# A nanobody against a GTP cyclohydrolase

Our target is a GTP cyclohydrolase from Lactobacillaceae, or possibly one domain of it: MFESNHARYASYGTVAALPGEMIDAVWQIIDDDLQGLFPLANLLTFKLHNNQGQTTFEYVQTDDDQEVTLRAGFDTQFGYTPELPATVLAYDDGDSQIILLPSETAEH

Our starting binder is this nanobody: QVQLQESGGGLVQAGGSLRLSCAASGNISSLRWVGWYRQAPGKEREFVAAILRSGTLIYADSVKGRFTISRDNAKNTVYLQMNSLKPEDTAVYYCASDKQRYWGQGTQVTVSS

Here is the predicted structure of the unmutated complex.
């Protein structure tokens, strides 16, 4: 899942809500930090946190019983604002990959 | 390819501690991540902890607060300090990296009640 040779997109909501550099950072975390550590599901959850004025992306993984199995924080130098979405998702349908907001999952 | 060798396993009573070592044959600072995994009999191998090149530490929720991963670049070694051990921690423990191609033999940890 999430091989980087597939087409990658951002939803309308994501483009409106996140600077492009933050969208790029989500792909970088997937490609450089998560890939190979463990199998990736087709839907990945990232929570955005205020870390002393800067944004931290928290990857959250759950099991089949919906219990959290791990959390991983990825600090960035990007400024945090309250207008940022609390959660962004990455979805891989096998052909293409998209960063989207939770409110947009019914459209995919 | 970087080769990794696990050591430090053993038999310990519940509540005890062990430190596992993952010694690298090459420059450990060239690895994007080093991770610990474990496999209990009849179960699939599971992720335990990792240290990234950036220094970011990642733990499975089942071990967070009890296990600590660390890296010593001078000794080319990653350590897993396991405290407050429970019988459910009994497994063969393996280390791996982004450049490891095969699982080693691992090191057995047995926690008795």
């Amino acid at each position: 899942m999430f091989e980087s040779n597939h087409a990658r997109y951002a939803s309308y909501g994501t483009v409106a809500a996140l600077p492009g550099e933050m969208i790029d950072a989500v792909w970088q975390i997937i490609d450089d930090d998560l890939q190979g550590l463990f199998p990736l599901a087709n839907l990945l959850t990232f929570k955005l946190h205020n870390n002393q004025g800067q944004t931290t992306f928290e990857y959250v993984q759950t099991d089949d019983d919906q219990e959290v199995t791990l959390r991983a924080g990825f600090d960035t130098q990007f400024g945090y604002t309250p207008e940022l979405p609390a959660t962004v998702l990455a979805y891989d349908d096998g052909d293409s990959q998209i960063i989207l907001l939770p409110s947009e999952t019914a459209e995919h | 390819q970087v080769q990794l060798q696990e050591s430090g396993g053993g038999l310990v009573q519940a509540g005890g501690s062990l430190r596992l070592s993952c010694a690298a044959s090459g420059n450990i600072s060239s690895l994007r991540w080093v991770g610990w995994y474990r496999q209990a009999p009849g179960k699939e191998r599971e992720f335990v902890a990792a240290i990234l090149r950036s220094g970011t530490l990642i733990y499975a929720d089942s071990v967070k607060g009890r296990f600590t991963i660390s890296r010593d670049n001078a000794k080319n070694t990653v350590y897993l300090q396991m405290n407050s051990l429970k019988p459910e921690d009994t497994a063969v423990y393996y280390c791996a990296s982004d450049k490891q191609r095969y699982w080693g033999q691992g090191t057995q940890v047995t926690v008795s009640s």

We number residues sequentially along each chain, without an antibody numbering scheme. Every structure and binding effect here is a model prediction, not an experimental measurement.

The target site has three parts: a helical stretch carrying Asp31 to Asp33, a loop from Gln35 to Phe38, and a strand from Thr69 to Phe74.

At the helix, the nanobody's Arg32 forms a salt bridge with target Asp32, and its Leu52 rests on target Asp33. Binder Trp33 covers the loop's Gly36 and Leu37, while binder Tyr37 touches that leucine and hydrogen-bonds to its backbone. Binder Phe47 spans target Phe38 and Leu70. Along the strand, binder Ile58 lies on Leu70 and Ala72, and binder Asp61 makes a backbone hydrogen bond with Thr69.

Each round mutates the working design, our best nanobody so far, and is judged against it.

## CDR2 at the helix and strand

We begin with Leu52 to Arg, which is predicted to weaken binding sharply. The leucine lies against target Asp33, so a positive charge might seem a natural partner. Yet the model finds no reliable pose with arginine. Perhaps this spot needs leucine's compact shape more than an opposite charge.

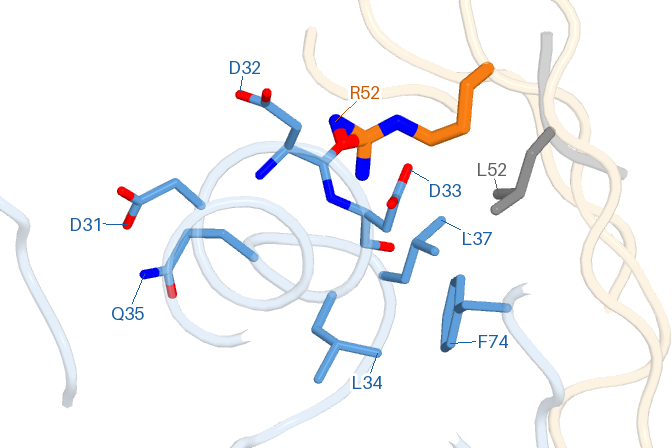
Leu52 to Arg near target Asp33 and Leu37, with the old side chain gray, the new one orange and target residues blue. Dashes in these pictures mark polar contacts in a single prediction; the description keeps to bonds found in a majority of the models.

Next comes Ile58 to Glu, and the nanobody is far less likely to bind, by the model. Isoleucine covers target Leu70 and Ala72, whereas the variant has no convincing placement. Pressing a carboxylate onto that nonpolar patch would probably cost it water without supplying a partner. We keep the starting design.

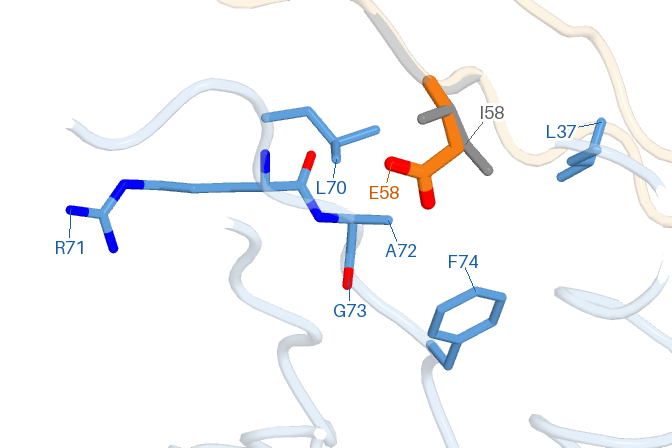
Ile58 to Glu, laid onto the earlier pose, beside target Leu70 and Ala72.

## The loop and the strand

In round three we mutate Trp33 to Lys in CDR1, and the modelled interface improves. Tryptophan lies over target Gly36 and Leu37. Lysine keeps the Leu37 contact and hydrogen-bonds to the backbone of target Asp32, Asp33 and Gln35. Carbonyls exposed at the end of a helix plausibly suit its positive tip. Lys33 enters the working design.

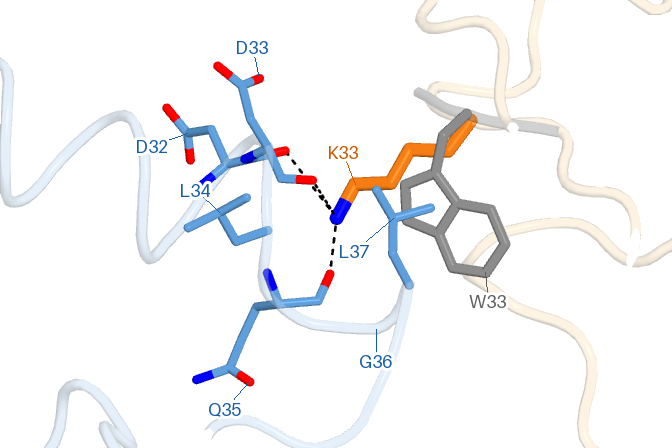
Trp33 to Lys, with target residues Asp32 through Leu37.

With Thr56 to Lys in CDR2, predicted binding is weaker. Both side chains touch target Phe74, and the lysine adds a hydrogen bond to the Gly73 backbone. Meanwhile, binder Lys33 loses its bond to target Asp33, so the local gain may be paid for elsewhere. Thr56 stays.

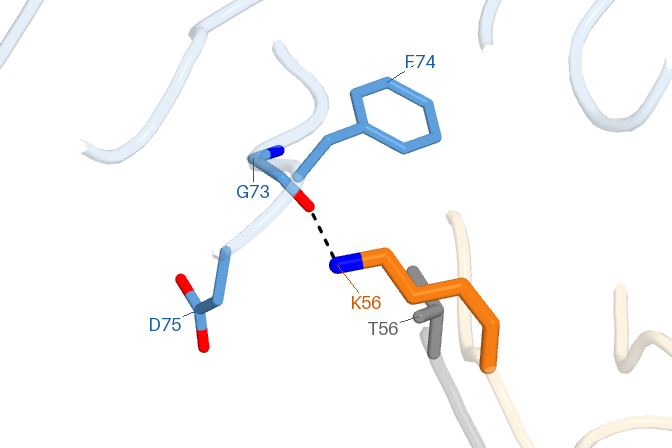
Thr56 to Lys beside target Gly73, Phe74 and Asp75.

Round five pairs Lys33 to His with Ile58 to Val, and the combination is computed to be unfavorable. Histidine still touches target Leu37, but of lysine's backbone bonds it keeps only the one to Asp32. The shorter valine reaches target Ala72 and lets go of Leu70. New contacts with target Gly36, Leu37 and Val68 apparently fail to compensate. Either mutation could be responsible, and we keep neither.

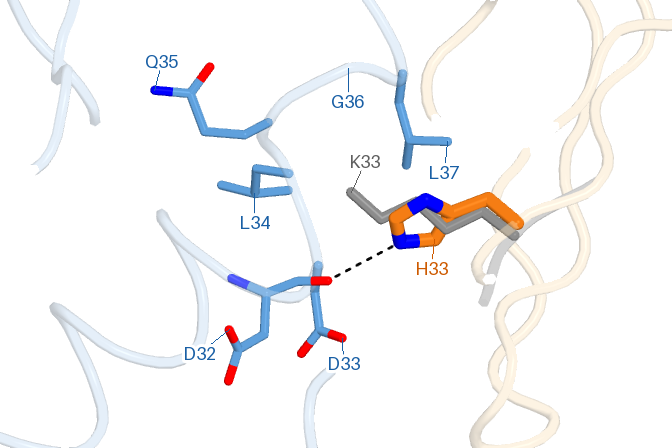
Lys33 to His, with target residues Asp32 through Leu37.

Combining Lys33 to His with Thr56 to Lys leaves predicted binding about the same. Histidine now touches only target Leu37, without lysine's hydrogen bonds, while Lys56 again engages target Gly73 and Phe74. Binder Asp61, Lys99 and Gln100 pick up contacts with target Leu70, Gly36 and Leu37, respectively. Gains and losses may cancel, and the working design stands.

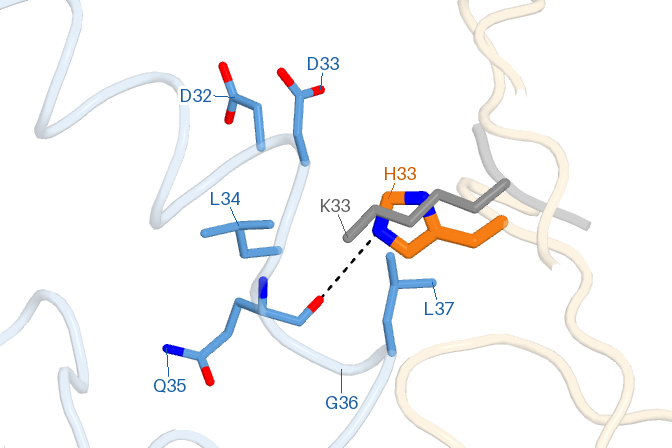
Lys33 to His beside target Gln35, Gly36 and Leu37.

## Around the target's Leu37

Now we try Ala50 to Phe in CDR2, and the modelled interface deteriorates badly. Both residues touch target Leu37, and binder Asp61 even gains a contact with target Val68, so the contacts alone offer no explanation. The ring may crowd a space that a methyl group already fills. Ala50 stays.

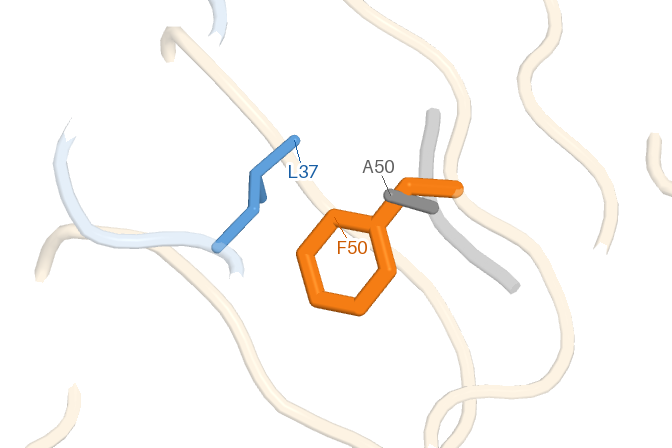
Ala50 to Phe next to target Leu37.

Round eight, Lys33 to Phe, is predicted to strengthen binding. Lysine's backbone bonds disappear, and the ring lies across target Gly36 and Leu37. Binder Arg32 gains a bond to the target's Gln35 backbone, while binder Thr56 slips off Phe74. Glycine leaves a flat surface that plausibly suits a ring, although the contacts do not show why phenylalanine outdoes the original tryptophan. We carry Phe33 forward.

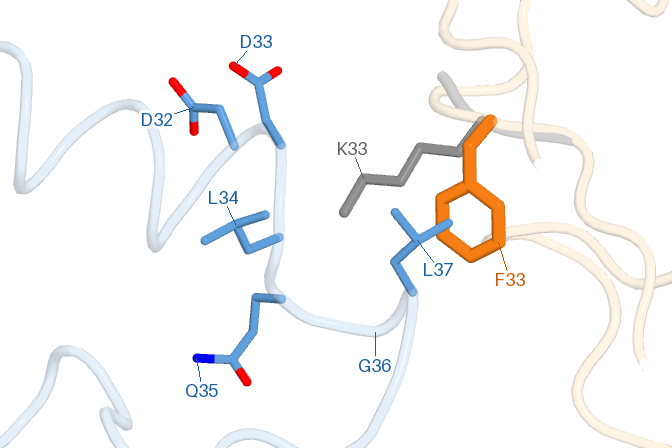
Lys33 to Phe, with target residues Asp32 through Leu37.

On this new background, Ala50 to Phe makes predicted binding much weaker. Alanine's contact with target Leu37 gives way to a complex the model cannot place with confidence. Seeing a penalty with either Lys33 or Phe33 supports the idea that space here is tight, and we keep alanine.

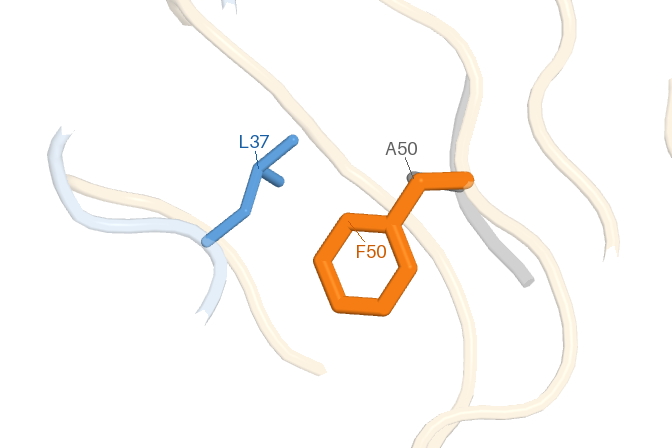
Ala50 to Phe in the Phe33 design, beside target Leu37.

## Along CDR2

The mutation Tyr59 to Gly is computed to be unfavorable. Tyrosine and glycine alike only graze target Leu70 and Arg71, so no lost contact accounts for this. Glycine may loosen the nanobody strand that presents Ile58 and Asp61. We retain the tyrosine.

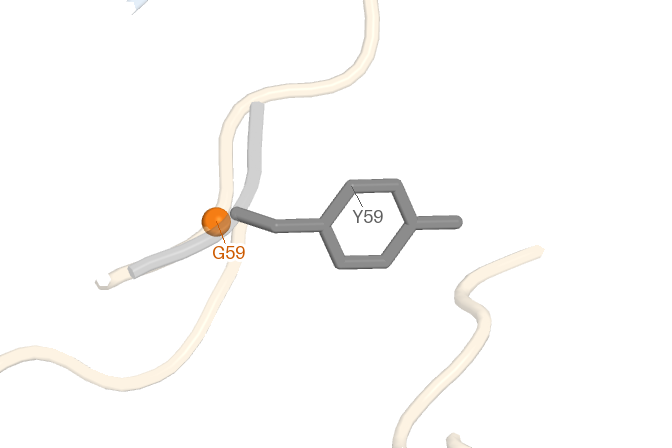
Tyr59 to Gly, with no target residue close enough to be drawn.

When Leu52 to Asn comes together with Tyr59 to Lys, the design is much less likely to bind, by the model. Leucine's contact with target Asp33 and tyrosine's slight brush with the strand are replaced by an uncertain pose. Asparagine makes a nonpolar contact polar, and lysine puts a positive charge near target Arg71. We cannot separate the effects, and both mutations are dropped.

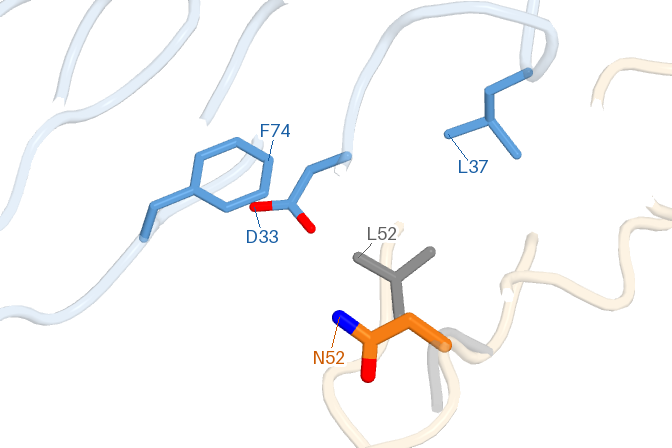
Leu52 to Asn, laid onto the earlier pose, with target Asp33, Leu37 and Phe74.

## CDR1 and its neighbors

For Phe33 to Leu, the model predicts a large weakening of binding. Leucine holds target Leu37 but no longer covers Gly36, and binder Arg32 loses its bond to target Gln35. CDR3's Lys99 and Gln100 make new contacts with the loop, apparently to little benefit. Hydrophobicity alone seems insufficient: leucine offers neither a flat ring nor lysine's hydrogen bonds. Phe33 remains.

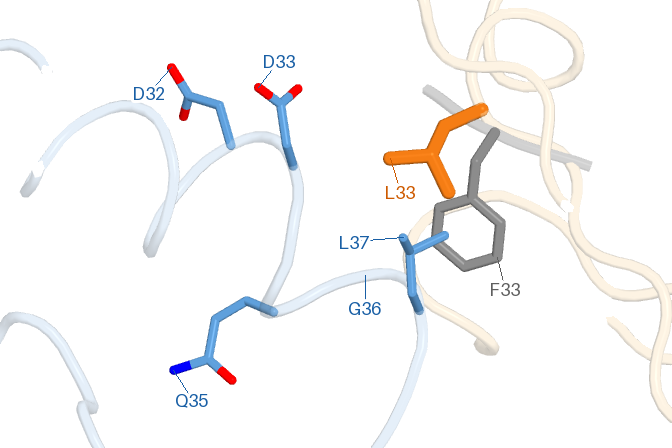
Phe33 to Leu beside target Gln35, Gly36 and Leu37.

Round thirteen joins Phe33 to Leu with Leu52 to Met, and the modelled interface deteriorates severely. The original residues touch target Gly36, Leu37 and Asp33, but the variant has no trustworthy pose. Since Leu33 is already damaging alone, we learn only that methionine does not rescue it. We take neither.

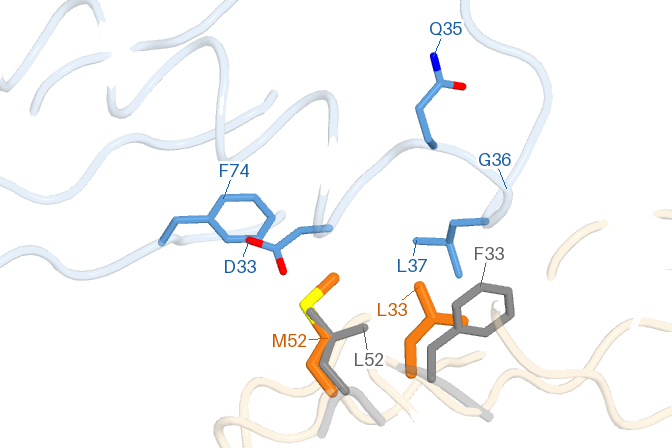
Phe33 to Leu and Leu52 to Met, with target Asp33, Gly36, Leu37 and Phe74.

With Phe33 to Tyr, predicted binding is essentially unchanged. The ring still covers target Gly36 and Leu37, a hydrogen bond to the Gly36 backbone appears, and binder Arg32 settles against target Asp32. The new bond may merely replace one to water. We stay with phenylalanine.

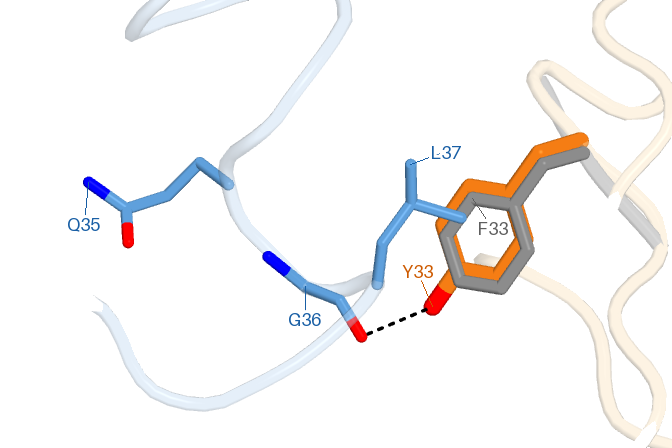
Phe33 to Tyr beside target Gln35, Gly36 and Leu37.

One position earlier, Arg32 to Thr is predicted to weaken binding. Arginine bonds to the backbone of target Asp32 and Gln35, while threonine, probably too short, makes no lasting contact. Binder Phe33 also loses target Gly36. New CDR3 bonds to the backbone of target Asp31 and Gly36 do not appear to cover the loss, so we keep Arg32.

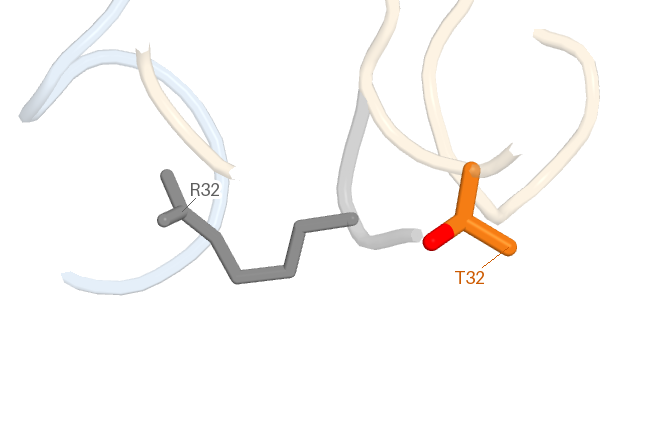
Arg32 to Thr, with the old binder laid onto the new pose and no target residue near enough to be drawn.

## CDR2 and CDR3

Here Thr56 to Lys accompanies Lys99 to Asn, and predicted binding is stronger. Threonine only skims target Gly73, whereas lysine bonds to its backbone and lies against Phe74. Neither residue at binder position 99 holds a steady contact. In the framework, Asp61 gains target Leu70, and Lys64 bonds to the backbone of target Arg71.

Remember that Lys56 alone was unfavorable alongside Lys33. The difference could come from Phe33, Asn99 or both, so the credit goes to the pair of mutations, which we keep.

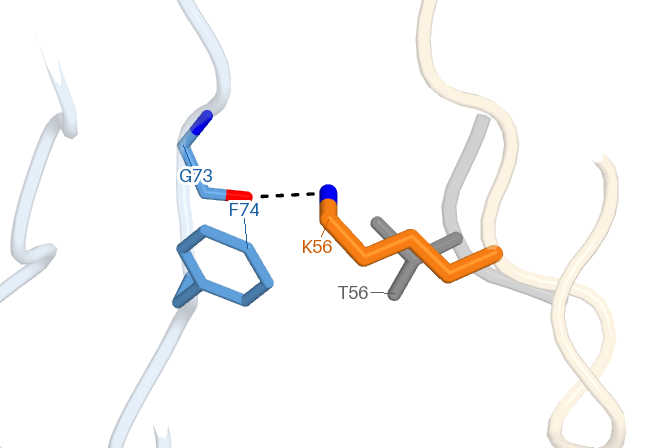
Thr56 to Lys beside target Gly73 and Phe74.

## What this target wants

Our best design carries Trp33 to Phe, Thr56 to Lys and Lys99 to Asn. It has a confidently modelled interface and is predicted to bind far better than the start.

Its sequence is: QVQLQESGGGLVQAGGSLRLSCAASGNISSLRFVGWYRQAPGKEREFVAAILRSGKLIYADSVKGRFTISRDNAKNTVYLQMNSLKPEDTAVYYCASDNQRYWGQGTQVTVSS

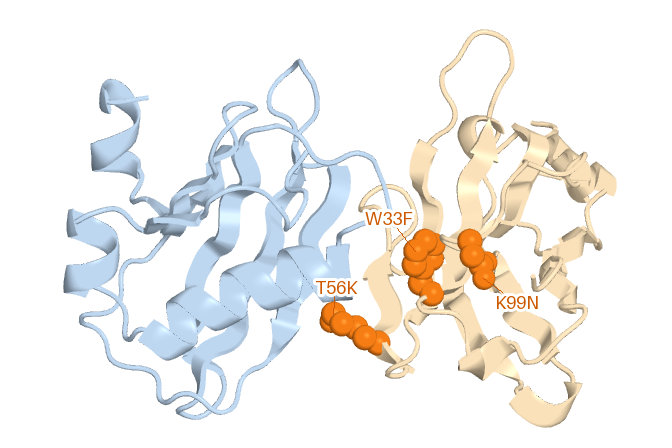
The final complex, with the target pale blue, the binder pale orange and the mutated side chains as orange spheres.

At the target's helix and loop, the predictions favor a long hydrogen-bond donor at binder position 32, where arginine reaches the backbone. They favor phenylalanine or tyrosine at position 33, covering target Gly36 and Leu37. Around that leucine, they support a small Ala50 and the retention of Leu52, which also touches target Asp33.

Along the target strand, they favor nonpolar Ile58 over Leu70 and Ala72, with Tyr59 kept beside it. Lys56 can engage target Gly73 and Phe74, but its predicted benefit appears only in the company of Phe33 and Asn99. Binder Tyr37, Phe47 and Asp61 also carry the interface, with Asp61 forming a salt bridge to target Arg71, although none was varied.

The predictions argue against bulk at binder position 50, arginine at 52, glutamate at 58, glycine at 59, leucine at 33 and threonine at 32. They favor preserving the close fit around target Leu37 and Leu70 over simply adding hydrogen bonds or complementary charges.